Side-chain edits in a minibinder against HNH endonuclease

The target is HNH endonuclease: MGRRFTGFPPEVKELIWTRAQGRCERCGEYASDATAHHRRPRALGGSRREDTNLPSNAGWLCGACHRHVESYRTQAFAEGWLVRQTQSPIQIPVLYRGNWVLLDDDGNTYRIPNPVEATQ

The starting minibinder is: MEELKREVAAIIERLARSPFRPGPRILRQMFKQGLSLIEEEGFSAERAAEEVRRQIRQFVPDRERRERIFAEVYAILRRAERLRAAR

A model of the two together, with the target as the first chain:
Amino acid sequence: MGRRFTGFPPEVKELIWTRAQGRCERCGEYASDATAHHRRPRALGGSRREDTNLPSNAGWLCGACHRHVESYRTQAFAEGWLVRQTQSPIQIPVLYRGNWVLLDDDGNTYRIPNPVEATQ
Amino acid sequence: MEELKREVAAIIERLARSPFRPGPRILRQMFKQGLSLIEEEGFSAERAAEEVRRQIRQFVPDRERRERIFAEVYAILRRAERLRAAR
Repeated sequence: MGRRFTGFPPEVKELIWTRAQGRCERCGEYASDATAHHRRPRALGGSRREDTNLPSNAGWLCGACHRHVESYRTQAFAEGWLVRQTQSPIQIPVLYRGNWVLLDDDGNTYRIPNPVEATQ
Repeated sequence: MEELKREVAAIIERLARSPFRPGPRILRQMFKQGLSLIEEEGFSAERAAEEVRRQIRQFVPDRERRERIFAEVYAILRRAERLRAAR
């Protein structure tokens, strides 16, 4: 019986805030209203997936980008700000302030070539 | 600017003696963000401090510790603003 994961623990929230440098990770704007976003959504009452509350599944998003990702799901999946339930967030590129990156679970970003152009 | 960095390091060491969060990594980031808003974004010390203050609520739930940290951050940001104005 695995442990249920309901929200980002404080040490993870601190790490992703530091990664974000106090700015929205999608748009880059400094935003006091930014909070942690789950790229792969969790169900009510949490998830049994061990990576649910790890930094690779987290985005520090301002209120506007949070609402945008939830409203425009097709675009969010294309940008990597939503991750499908069959995927692992650490493997899914995300459009990070105009650059494609991979997010690891240690709070790092790794710049990569545009995945659309690289596959075409 | 070297003198200010030394003062920040000493303040962080003092604040980090507490067994409660935040630790030295987050404390350094609070000062770094505030200084960046002044140096790179042109904010006043008051505006920069208010932006940092709003965010530290998420990481420092204890009011007394939050106010202590904020007082230290604000003092450094005022000093940085004065140094910028003198250049």

Everything said here about binding is inferred from predicted structures, with no measurement behind it.

Round 1 makes I26V in the binder's second helix, and it is predicted to be helpful. The starting design has no reliable placement on the target, whereas this variant settles with Val26 against target Glu14 and Trp17. Valine is one carbon smaller and may fit there more easily. This design becomes the reference, the running best against which edits are judged.

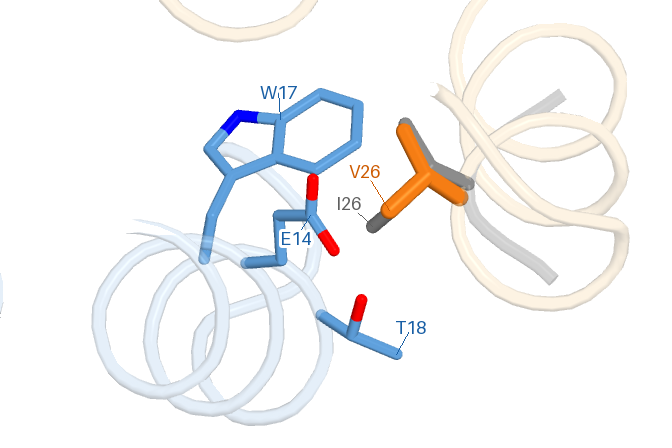
I26V beside target Glu14, Trp17 and Thr18, with the old side chain gray, the new one orange and target residues blue. Each close-up shows one of several predicted models, with close polar atoms joined by dashes; the text counts only contacts that most of the models share.

Round 2 tries R21N in a binder loop, an edit predicted to be harmful. Arg21 rests against target Glu11 and forms salt bridges with Glu11 and Glu14. Short, neutral asparagine cannot pair with those charges, which may be why the binder's placement becomes uncertain. The reference stays.

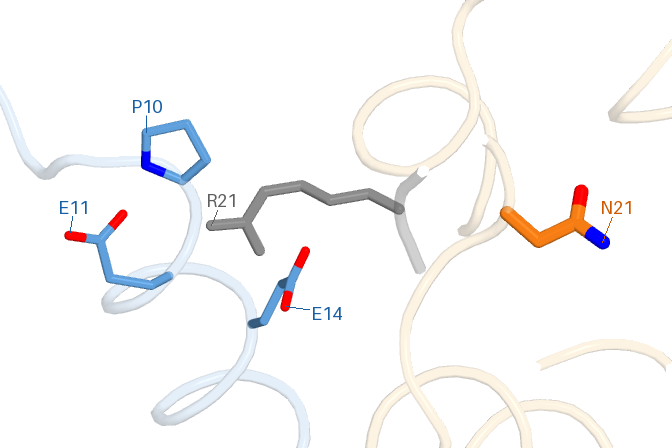
R21N with target Pro10, Glu11 and Glu14.

In round 3, I11A in the first helix is predicted to be very helpful. Neither side chain keeps steady contact with the target, so the effect is probably indirect, perhaps through how the binder's helices settle together. Binder Gln29 now meets target Gln21, and binder Glu41 and Phe43 meet target Tyr30. In exchange, binder Gln33 and Arg54 lose hydrogen bonds to target Tyr30 and Ser32, and binder Gln55 leaves target Trp17. The reference now carries I26V and I11A.

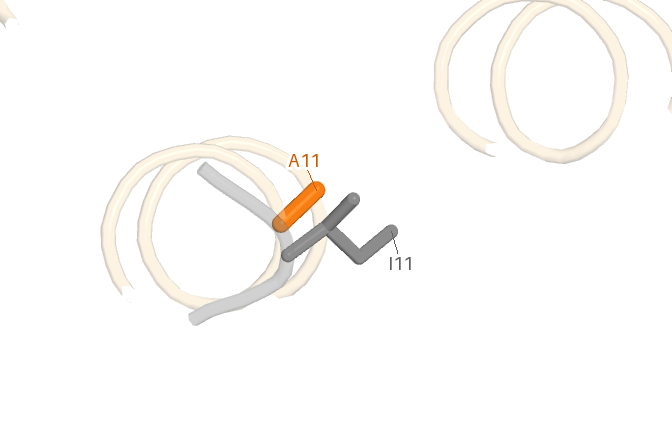
I11A, with no target residue near enough to draw.

Round 4 puts F59W in the third helix, and the prediction is that it is very harmful. Phe59 nestles among target Pro10, Lys13, Glu14 and Trp17. With tryptophan, no dependable complex emerges, suggesting that the larger double ring does not fit this patch.

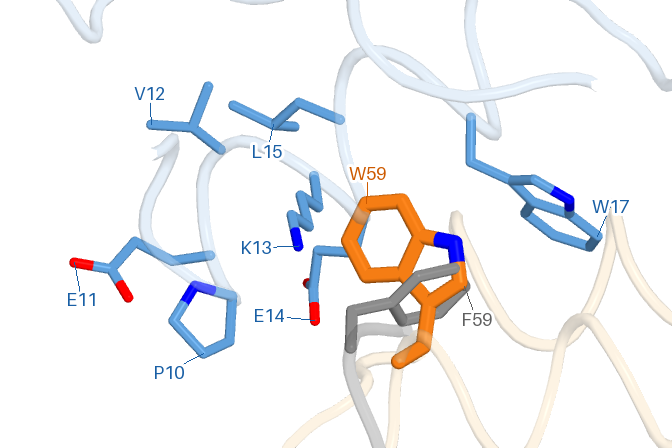
F59W laid onto the earlier design's pose, near target residues including Pro10, Lys13, Glu14 and Trp17.

F59N, in round 5, is also predicted to be very harmful. The binder again lacks a well-defined position. A small polar amide presumably cannot replace the broad nonpolar surface that phenylalanine lays against the target helix. The reference keeps Phe59.

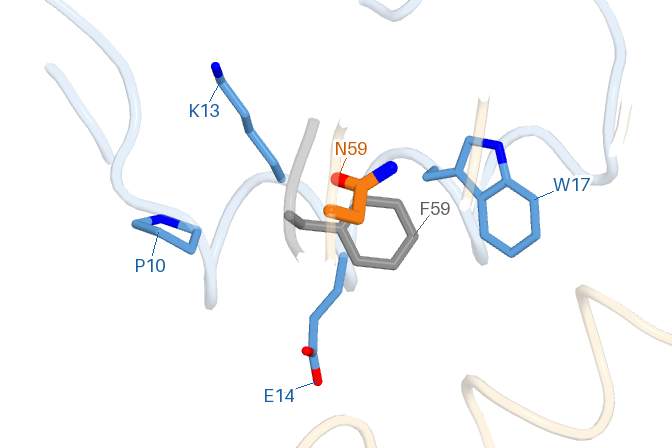
F59N superimposed on the earlier design's pose, with target Pro10, Lys13, Glu14 and Trp17.

Round 6 brings R21P, which is predicted to be strongly harmful. In the reference, Arg21 lies along target Glu11 and Glu14 and makes a salt bridge to the latter. Proline only grazes Glu14. It lacks the charge and reach of arginine, and its rigid backbone may also distort the loop.

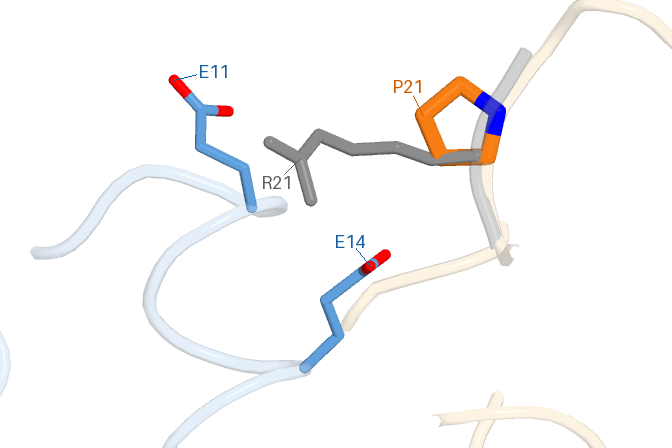
R21P next to target Glu11 and Glu14.

For round 7, G34A in the second helix is predicted to be very harmful. Neither residue touches the target consistently, yet binder Arg21, Val26 and Gln29 lose their packing against target Glu14, Trp17 and Gln21, respectively. The added methyl may crowd the binder's own structure and shift its binding face. Gly34 stays.

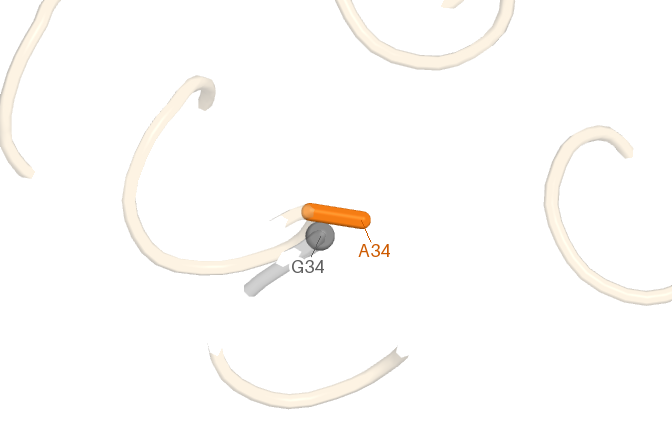
G34A, with no target residue close enough to show.

Round 8 tests E51L in the third helix, and it comes out as very harmful in the prediction. Glu51 hydrogen-bonds to target Tyr30 and sits against Tyr30 and Ser32. Leucine cannot make that bond and only brushes both. Other contacts rearrange: binder Gln55 gains some, but binder Glu40 loses its salt bridge to target Arg23 and binder Phe43 leaves target Tyr30. The site seems to need a polar partner for the tyrosine.

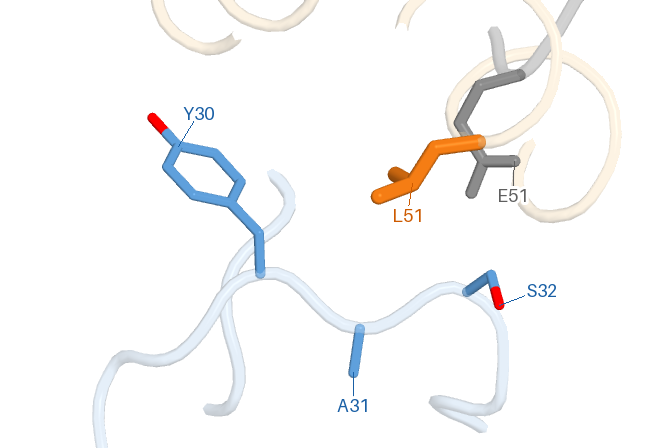
E51L with target Tyr30, Ala31 and Ser32.

In round 9, R25I in the second helix is predicted to be harmless, leaving the design about level with the reference. Arg25 donates a hydrogen bond to the backbone of target Gly107, while isoleucine just skims target Thr18. Binder Val26 also slips off target Trp17. Both lost contacts appear dispensable, but the edit is not carried forward.

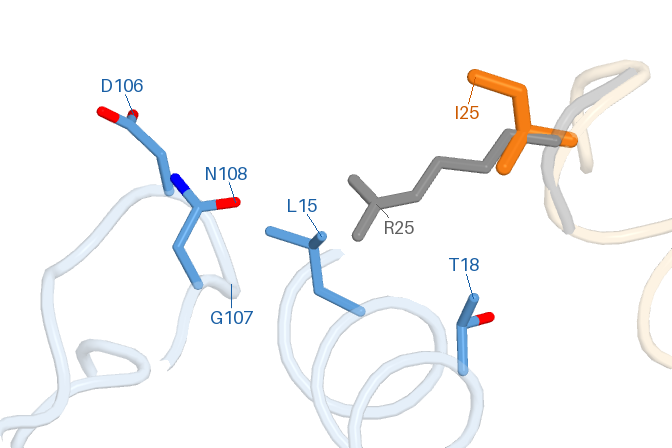
R25I among target Leu15, Thr18, Asp106, Gly107 and Asn108.

Round 10 introduces I56E in the third helix, with a harmful predicted effect. Ile56 leans on target Trp17, and glutamate finds no lasting target contact. A carboxylate is probably a poor substitute for a hydrocarbon beside this ring.

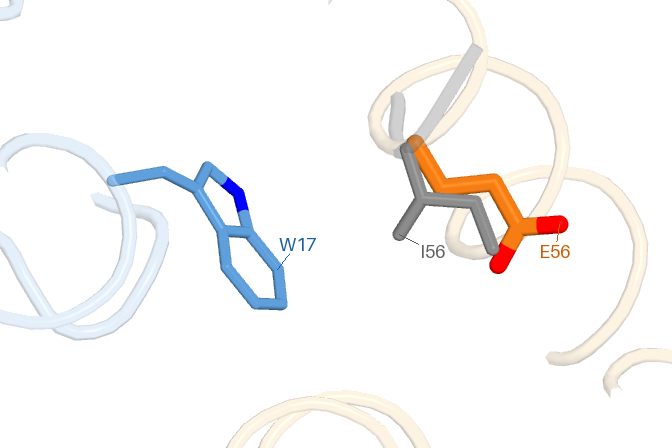
I56E beside target Trp17.

Round 11's edit, E41N in the second helix, is predicted to be very harmful. Glu41 forms a salt bridge with target Arg23 while resting on target Tyr30. With asparagine, the binder cannot be placed with confidence. Losing both negative charge and length is a plausible cause, and the reference is unchanged.

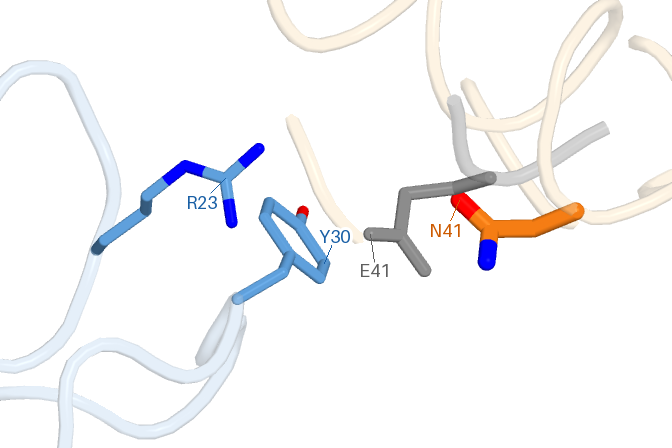
E41N near target Arg23 and Tyr30.

Round 12 makes Q33F in the second helix, which is predicted to be helpful. Gln33 contacts target Trp17 and Gly22. Phenylalanine keeps both and adds Tyr30, so its ring plausibly suits the space between the two target aromatics. Binder Ser36 and Gln58 gain hydrogen bonds to target Arg23 and Thr35, although binder Val26 and Ile56 come off target Trp17. Q33F joins the reference.

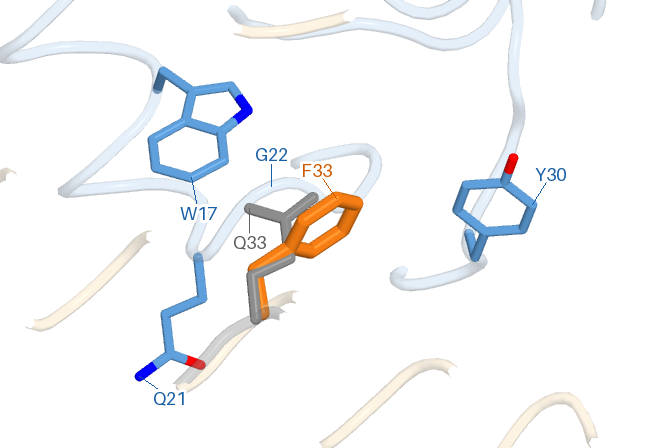
Q33F with target Trp17, Gln21, Gly22 and Tyr30.

In round 13, F33V is predicted to be harmful. Valine touches target Trp17, Gln21 and Gly22 but misses Tyr30, which phenylalanine reaches. Binder Ile56 regains target Trp17, while target Tyr30 also loses binder Phe43 and its hydrogen bond with binder Glu51. Being hydrophobic is apparently not enough here, and Phe33 remains.

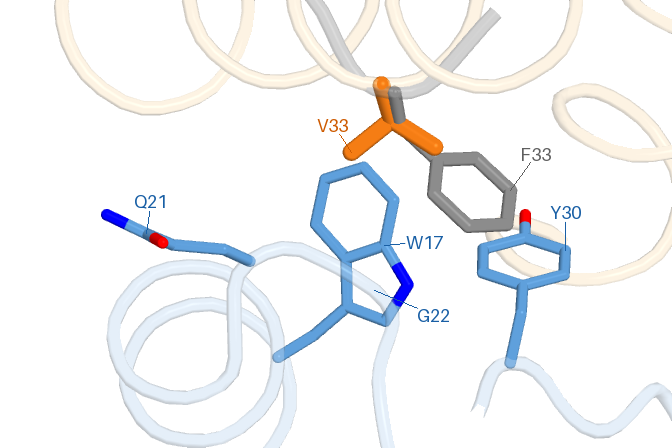
F33V alongside target Trp17, Gln21, Gly22 and Tyr30.

Round 14 tries F59K, and the predicted effect is very harmful. The ring's contacts with target Pro10, Lys13, Glu14 and Trp17 give way to a complex with no trustworthy arrangement. Although lysine could in principle pair with target Glu14, this patch appears to favor a flat nonpolar group of phenylalanine's size.

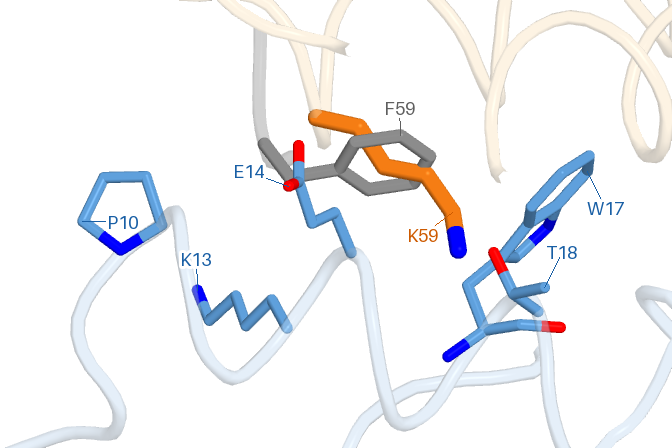
F59K laid onto the earlier design's pose, with target Pro10, Lys13, Glu14, Trp17 and Thr18.

Q58R, in the third helix, is predicted to be harmful in round 15. Gln58 hydrogen-bonds to target Thr35 and the backbone of target Ala34, and lies against target Trp60. Arginine keeps only the Trp60 contact. The shorter amide, which can both donate and accept hydrogen bonds, likely matches those partners better.

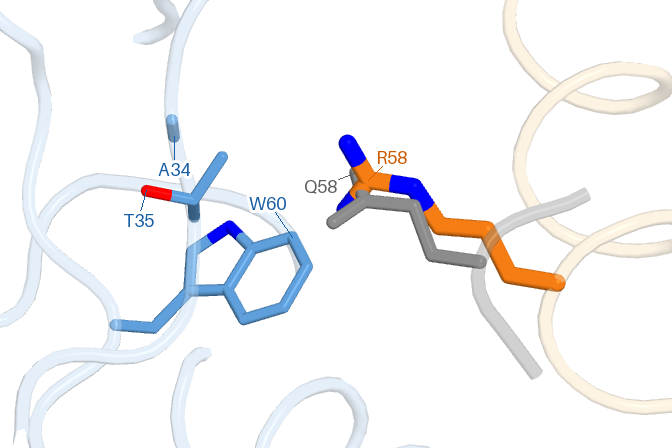
Q58R with target Ala34, Thr35 and Trp60.

Round 16 places P22R in the loop before the second helix, and it is predicted to be harmful. Pro22 scarcely reaches target Glu14, whereas arginine lies against it and forms a salt bridge. Binder Arg25 gains contacts too, but binder Arg21 loses its packing on target Pro10, Glu11 and Glu14. The new arginine may compete with its neighbor, or the loop may depend on proline for its shape.

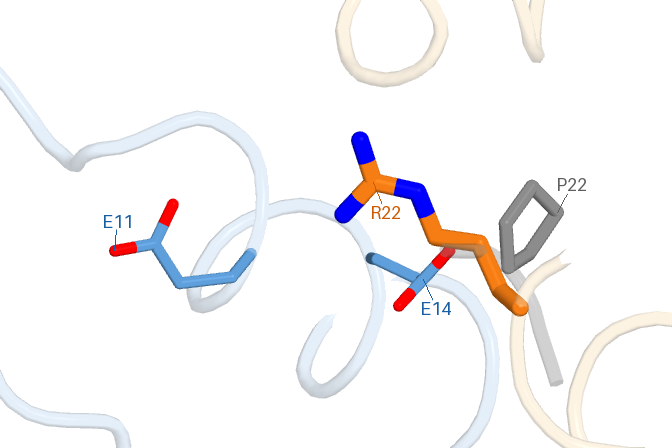
P22R near target Glu11 and Glu14.

Round 17 applies R21N to the current reference, where it is again predicted to be harmful. Arg21 covers target Pro10, Glu11 and Glu14, with a salt bridge to Glu14, while asparagine holds no steady contact. Farther away, binder Gln58 loses both hydrogen bonds and meets target Lys13. This suggests that the long, charged side chain helps position the whole binder.

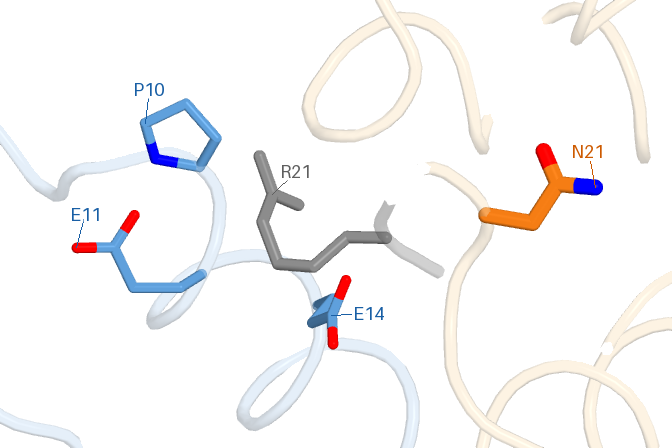
R21N beside target Pro10, Glu11 and Glu14.

The best design overall is the round 12 variant, carrying I11A, I26V and Q33F. It ranks far above the start, and its interface is predicted with confidence. Its sequence is: MEELKREVAAAIERLARSPFRPGPRVLRQMFKFGLSLIEEEGFSAERAAEEVRRQIRQFVPDRERRERIFAEVYAILRRAERLRAAR

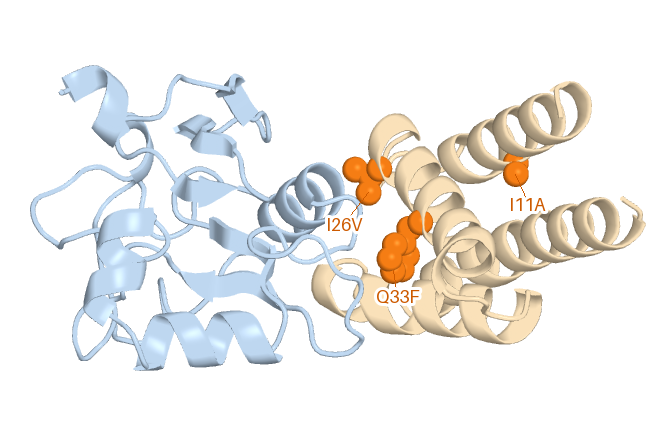
The whole final complex, with the target pale blue, the binder pale orange and side chains that differ from the start as orange spheres.

For this target, the predictions favor a binder that covers the helix around target Trp17 with nonpolar side chains of carefully matched size. That means phenylalanine at binder position 59, valine at 26, and phenylalanine at 33 to span target Trp17 and Tyr30. Binder Gln29 and Met30 also contact that tryptophan, and binder Leu37 and Phe43 the tyrosine, though none of these four is varied here.

Around this center, the favored partners are polar: binder Arg21 for target Glu14, binder Glu41 for target Arg23, binder Glu51 for target Tyr30, and binder Gln58 for target Ala34 and Thr35. Away from direct contact, the binder does better with small residues, alanine at 11 and glycine at 34, while position 25 tolerates isoleucine.

The predictions argue against a larger, polar or charged replacement for binder Phe59, a short side chain at 33, an acid at 56, and arginine at 22 or 58. They also disfavor stripping the charge from binder positions 21, 41 or 51.